How does a small helical binder hold a surface where greasy methionines and leucines sit among amides and charges? Covering the nonpolar groups usually pays, but any polar group buried along the way needs a partner to replace its water. That is the problem posed by FAM136A from Fistulifera solaris, approached here with a 66-residue minibinder. All structures and binding effects below are model predictions, not experimental findings.

Target sequence: MSNPEVQAKAQALMAKLEGQERIVIDEIQRLHVRKQAREAYACCVACFDKAGTAGPSETLGRCVQNCQMPYQQASNILQQEVSNYKNRLGRSMQDCQDKVRDMLNPGDENDARKMRKVEDTWLSCTAKSVDEHIALLKPLKDRIAKQLAGK

Starting binder: MTKEEFKEYFEEEKEKTKSLKILPILMPFIFFNLKSQFGDEGDEIMEEFMEKHPDFKKEYLKKLKK

This is the structural model for those sequences.
């Protein structure tokens, strides 16, 4: 892929996707995870207040662990959902790769018209995949919000 | 995609293609997918593959010069 126009268009598609992912992931963290973190820290403070300097270290450790469990669960839900979303994107991009490979035969590398068609096909497939995965960010956010609310 | 999952994917692409003339054409597209999912780690995986397959590396670099 030595065509600068194709390279620039591919980079723009990736930046578009990454930008939207960042915005949505940050929103989920601010609206649904940050609250769990704050509650976990307040719970931990109460554990230390109860233990003082006389409370057994093992009892304090268990108290702190229990406080952090809902925050850990929220973080795990976010991580799992993002992983599933990324895996789906990966499979979609692999399908684009398969499409381009199926177009190619030995000797085509010397056919400038064919190679342009291959590049255009890959760009079109990639652009469609990017747009579909941007559209999936709202359902992703809604599903995470429901999972964190439903406990 | 984990590093192990990419190794499987890449070996599958090599198997499916079976041609040193065609595989170098596909590699920029494969590397784009790698970079999109793994960032800088994708570059490391690409370098490891090139070191493991010197005959492919030779053909790929030849295509880049054109």
């Amino acid at each position: 892929m030595s065509n600068p126009e194709v390279q620039a268009k591919a980079q723009a598609l990736m930046a578009k996707l990454e930008g939207q992912e960042r915005i949505v992931i940050d929103e989920i963290q601010r609206l649904h995870v940050r609250k769990q973190a704050r509650e976990a820290y307040a719970c931990c403070v109460a554990c230390f207040d109860k233990a003082g300097t006389a409370g057994p270290s093992e009892t304090l450790g268990r108290c702190v662990q229990n406080c952090q469990m809902p925050y850990q669960q929220a973080s795990n839900i976010l991580q799992q959902e993002v992983s599933n979303y990324k895996n789906r994107l990966g499979r979609s991009m692999q399908d684009c790769q398969d499409k381009v490979r199926d177009m190619l035969n030995p000797g085509d590398e010397n056919d400038a018209r064919k190679m342009r068609k291959v590049e255009d096909t890959w760009l079109s497939c990639t652009a469609k995949s990017v747009d579909e995965h941007i559209a999936l960010l709202k359902p992703l956010k809604d599903r995470i919000a429901k999972q964190l609310a439903g406990k | 995609m984990t590093k192990e999952e990419f190794k499987e994917y890449f070996e599958e692409e090599k198997e499916k293609t079976k041609s040193l003339k065609i595989l170098p054409i596909l590699m920029p597209f494969i590397f784009f997918n790698l970079k999109s999912q793994f960032g800088d780690e994708g570059d490391e995986i690409m370098e490891e593959f090139m070191e493991k397959h010197p005959d492919f590396k030779k053909e790929y670099l030849k295509k880049l010069k054109k």

Each round makes one or two swaps in the template, meaning the best binder so far. The first template has no reliably predicted pose on the target.

Round 1 tries L26D in the binder's second helix, and it underperforms in silico. Neither version docks convincingly, so contacts cannot say why, although aspartate is generally a poor helix former.

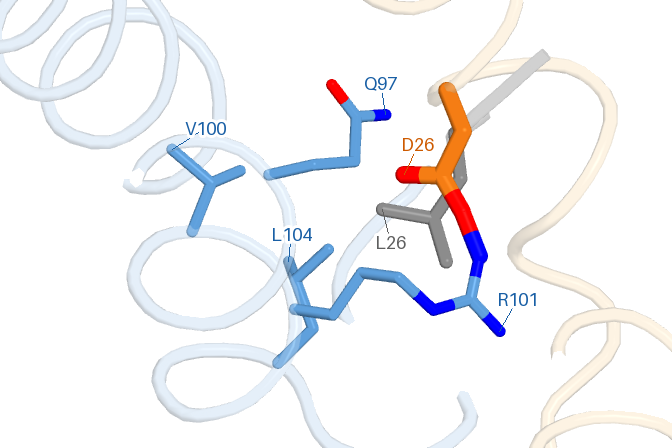
L26D near target Q97, V100, R101 and L104, with the old side chain gray, the new one orange and target residues blue. These views use one predicted model apiece and draw its polar contacts as dashes; the text follows the consensus of the predictions, so the two can differ.

Round 2 combines K16D in the first helix with L26K, and the modelled interaction gets weaker. There is still no dependable pose, and the effects of the two swaps cannot be separated.

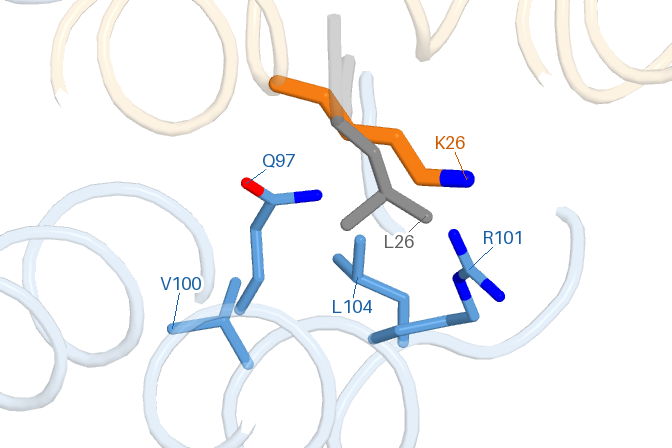
L26K with target Q97, V100, R101 and L104.

Round 3 brings F32Y to the second helix, and this underperforms the template in silico. The ring gains a hydroxyl, but with docking still uncertain, no contact accounts for the loss.

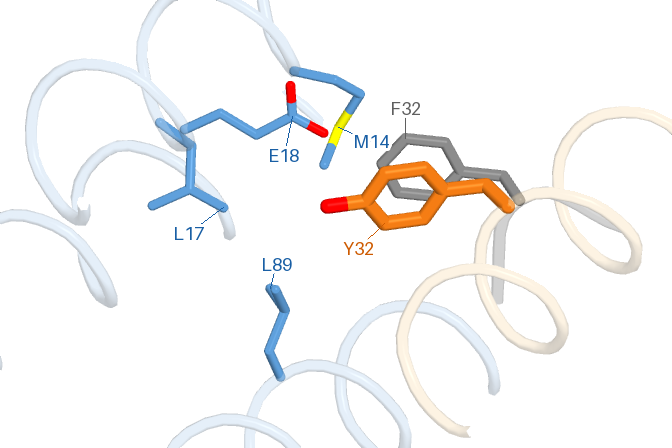
F32Y with target M14, L17, E18 and L89, the old binder overlaid on the new pose.

Round 4 puts K63Y in the fourth helix, and the modelled interaction gets stronger. A credible pose now appears, with the tyrosine hydrogen bonding to the backbone of target M1 and resting against M1 and E109. A rigid ring tipped with a hydroxyl may anchor this spot better than a flexible lysine. Y63 joins the template.

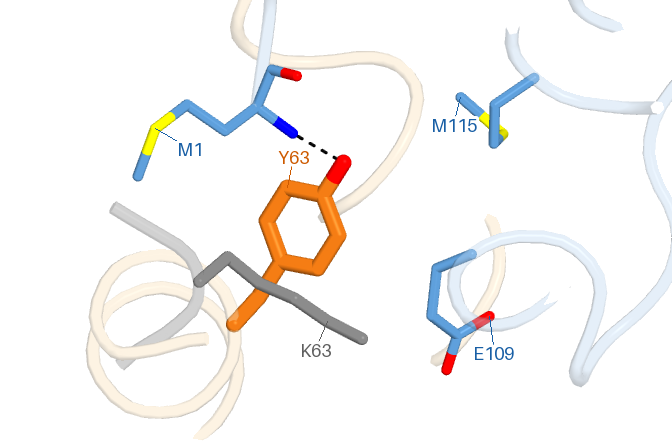
K63Y with target M1, E109 and M115.

Round 5 pairs S36M in the second helix with M50L in the third, and the pair outperforms in silico. Serine only grazes target M14, whereas methionine lies against M14 and L17, plausibly because a long nonpolar chain can reach into this greasy patch. Binder K35 also meets M14, while binder M1 and F32 give up some contacts. Position 50 makes no consistent target contact either way, but it could affect the fold, so the credit stays with the pair. Both are kept.

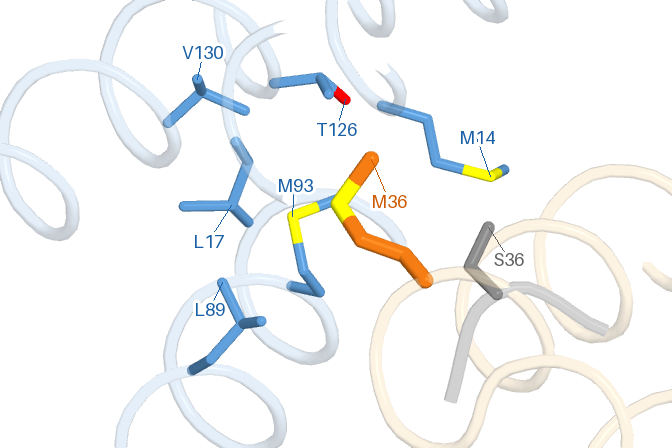
S36M with target M14, L17, L89, M93, T126 and V130.

Round 6 tests Y9I in the first helix, and the modelled interaction weakens. Tyrosine hydrogen bonds to target Q97, while isoleucine merely brushes Q94. Losing that bond is the likely cost in this template.

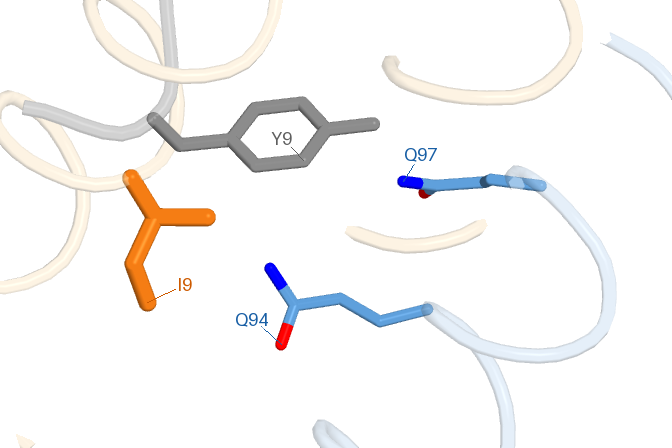
Y9I with target Q94 and Q97.

In round 7, N33D in the second helix underperforms in silico. Both residues lean on target M93 and hydrogen bond to Q97, but only asparagine also bonds to the M93 backbone. Aspartate has no side-chain hydrogen to offer a carbonyl, which may outweigh a new contact between binder F29 and target E119.

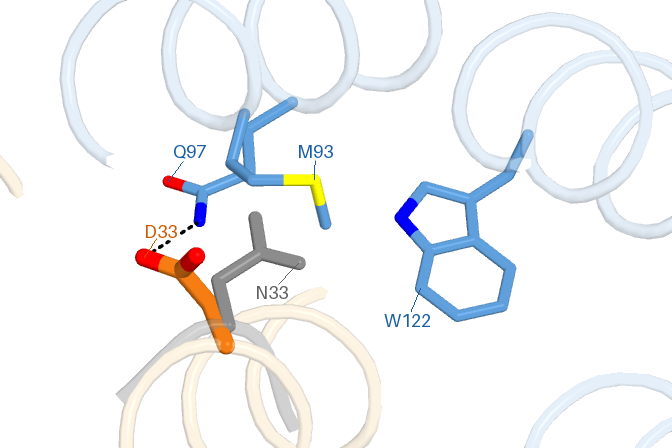
N33D with target M93, Q97 and W122.

Round 8 makes K18V in the loop after the first helix, giving a weaker modelled interaction. Lysine hydrogen bonds to target N105, while valine has no lasting contact. Reaching this target loop seems to take length and a polar tip.

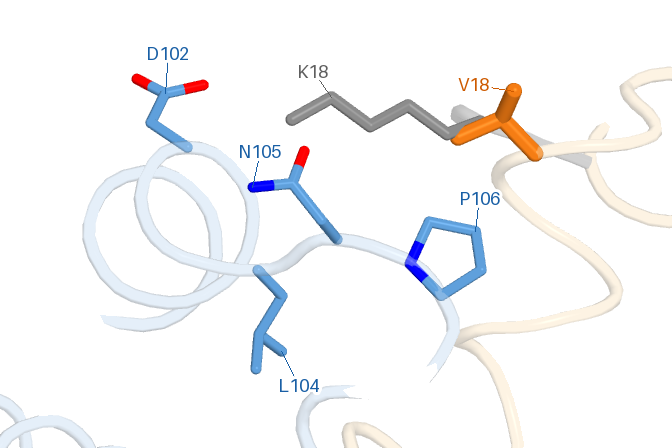
K18V with target D102, L104, N105 and P106.

Round 9 tries Q37Y in the second helix, and it underperforms badly in silico. Tyrosine keeps glutamine's contacts with target K86 and G90 and even adds a hydrogen bond to the K86 backbone. Elsewhere, though, binder Y9 and N33 both lose their bonds to target Q97, and binder I25 leaves L104. The bulky ring may shift the whole binder, so a local gain can mislead.

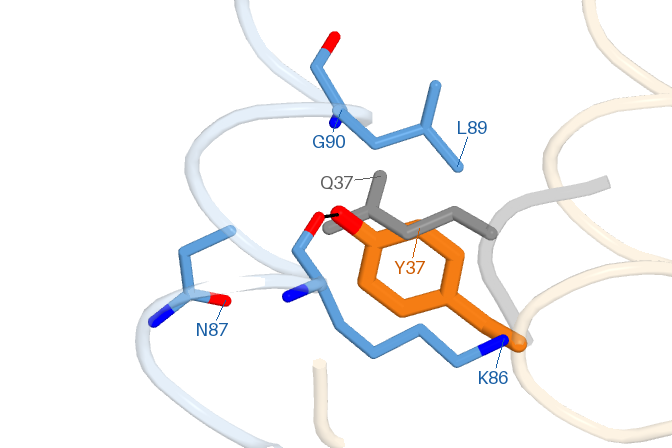
Q37Y with target K86, N87, L89 and G90.

With L26K and P28H together in the second helix, round 10 sees the modelled interaction get weaker. Leucine lies against target R101, whereas lysine touches L104 but brings its positive charge close to that arginine. Position 28 trades a glancing contact with target M1 for one with Q7. Binder I25 loses target L104 and E109, while binder K21 and I22 pick up E109. Repulsion is a reasonable suspect, though neither swap is tested alone.

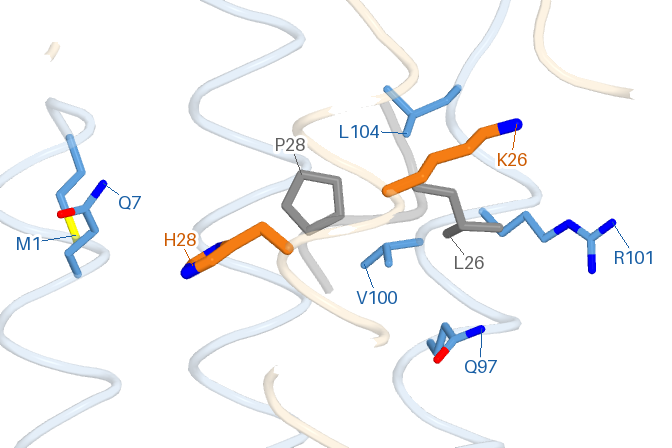
L26K and P28H with target M1, Q7, Q97, V100, R101 and L104.

Round 11 makes T17S in the loop after the first helix, and the modelled interaction is essentially unchanged. Both side chains only skim target R101, so the methyl group appears to matter little. The template keeps threonine.

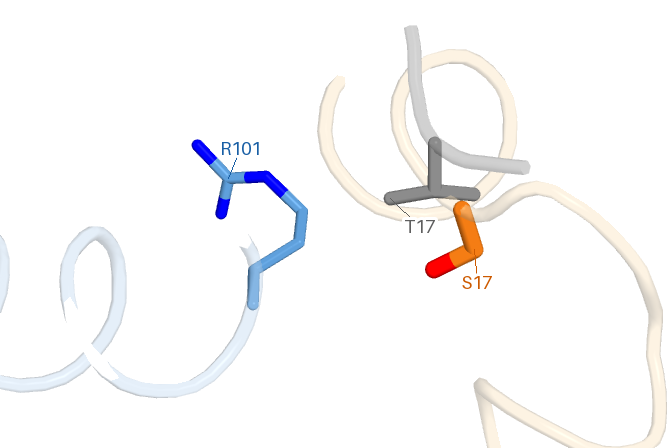
T17S with target R101.

Round 12 places K66N at the binder's C-terminus, and it outperforms in silico. Lysine has only marginal contact with target S2 and N110, and asparagine shows no persistent contact here, so the interface does not explain the gain. N66 is carried forward.

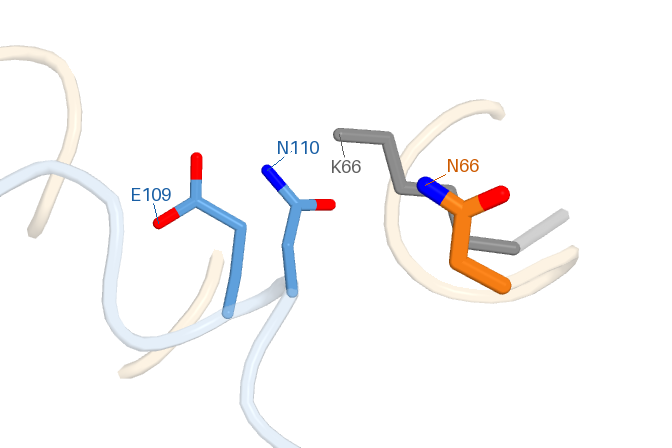
K66N with target E109 and N110.

Round 13 applies Y9I to the updated template, and the modelled interaction gets much weaker. Tyrosine now rests on target Q94 and hydrogen bonds to both Q94 and Q97. Isoleucine keeps none of this, which could explain the steeper loss, even though binder F29 gains contact with target V118.

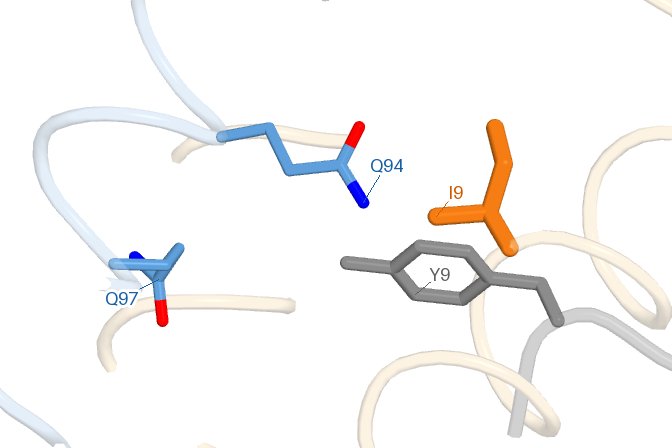
Y9I with target Q94 and Q97.

Round 14 tests P28A in the second helix, and the modelled interaction strengthens. Alanine touches target M1 less than proline does, so the benefit is probably indirect: removing proline may let the helix settle differently. Binder K18 gains a hydrogen bond to the target D102 backbone and contact with P106, and the binder L26 backbone bonds to target Q97. Meanwhile Y9 loses its bond to Q97, and binder I25 and L26 lose contact with L104 and V100, respectively. A28 enters the template.

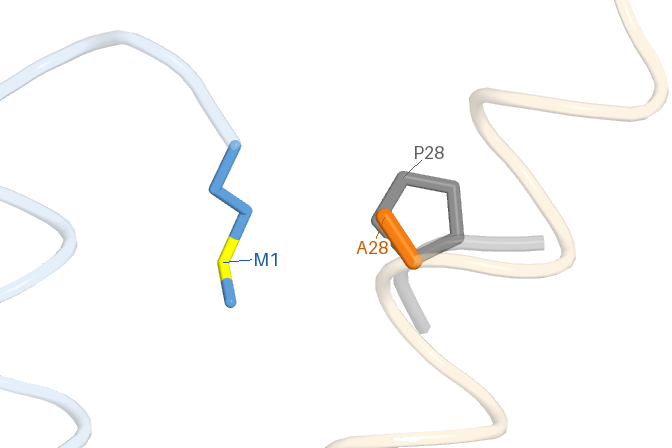
P28A with target M1.

In round 15, I22A in the second helix underperforms by a wide margin in silico. Isoleucine spans target L104, N105 and P106, while alanine reaches only L104. The bonds from binder K18 to the target D102 backbone and from Y9 to Q94 also go, despite new contacts by binder M1 and L20. Nonpolar bulk here appears to seat the binder against the target loop.

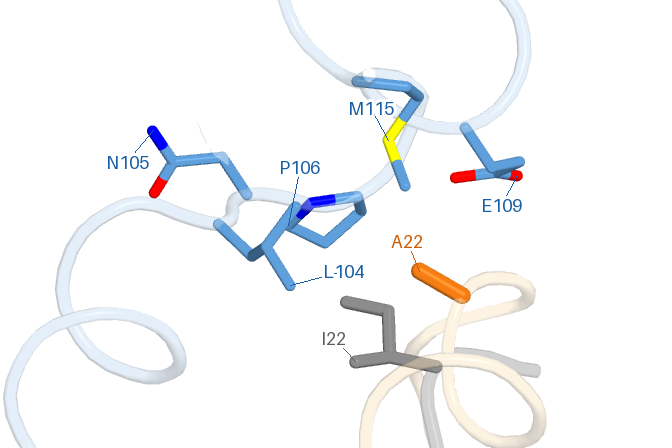
I22A with target L104, N105, P106, E109 and M115.

Round 16 tries Y9I on the template carrying A28, and it outperforms in silico. Tyrosine's bond and packing with target Q94 disappear, and isoleucine makes no regular contact, but binder E13 now lies against target Q97. In both earlier tests tyrosine was bonded to Q97, and here it is not. Its value may have depended on that bond, which shows why a swap deserves retesting after the pose shifts. I9 is kept.

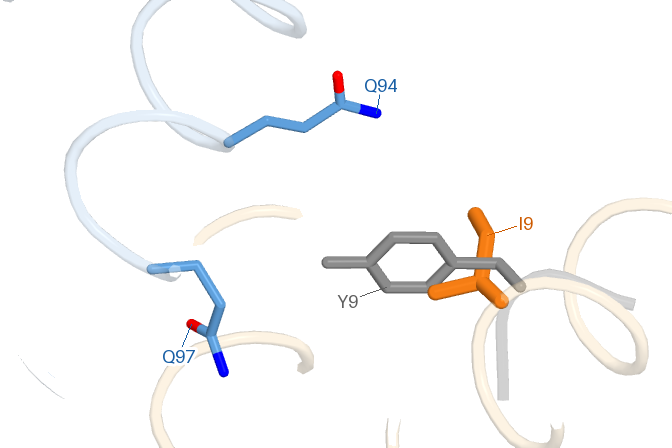
Y9I with target Q94 and Q97.

Round 17 makes I30S in the second helix, and the modelled interaction gets weaker. Serine replaces isoleucine's packing against target Q97 with a hydrogen bond, but binder E13 loses both its bond and its packing there. Binder M1 gains contacts around target N87, G90 and R91, apparently too little to compensate. A polar target residue can still favor a nonpolar neighbor.

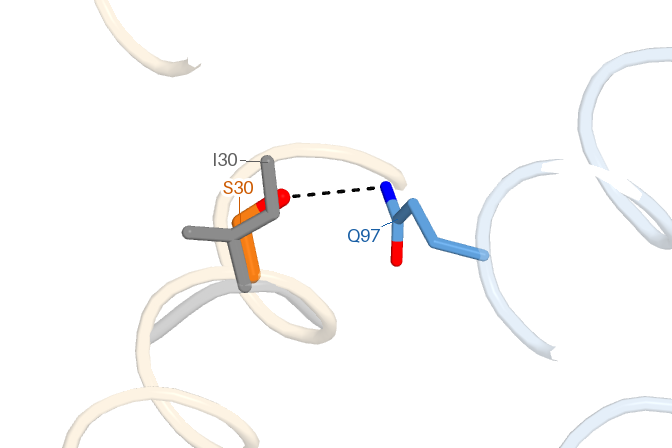
I30S with target Q97.

The best design is therefore the round 16 template, carrying Y9I, P28A, S36M, M50L, K63Y and K66N. It far outperforms the starting binder in silico, and its interface is predicted with confidence.

Final binder: MTKEEFKEIFEEEKEKTKSLKILPILMAFIFFNLKMQFGDEGDEIMEEFLEKHPDFKKEYLKYLKN

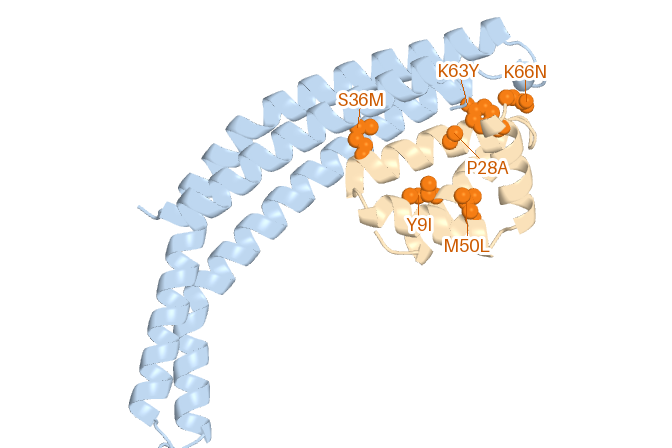
The final complex, with the target pale blue, the binder pale orange and side chains that differ from the start as orange spheres.

For this target, the predictions favor a largely nonpolar face on the binder's second helix. Branched I22 covers the target's L104 to P106 loop, L26 lies on R101 and L104, and I30 rests on Q97. Aromatic F29 and F32 both meet target M1 and W122, although F29 is never varied. Long, flexible M36, introduced together with L50, reaches target M14, L17, M93, T126 and V130.

Around that face, the models prefer polar groups with the right reach. Binder K18 bonds to target N105 and the neighboring backbone, Q37 bonds to the K86 backbone, and the untested E13 pairs with Q97 and R101. They also favor neutral asparagine at 33 beside target M93, tyrosine at 63 against target M1, and alanine over proline at 28. Tyrosine at 9 is preferred only in templates where it reaches Q97.

The predictions argue against shrinking binder positions 18, 22 or 30, placing a charge at 26 or an acid at 33, and putting tyrosine at 32 or 37. They also discourage gaining one hydrogen bond at the expense of the existing network around target Q97.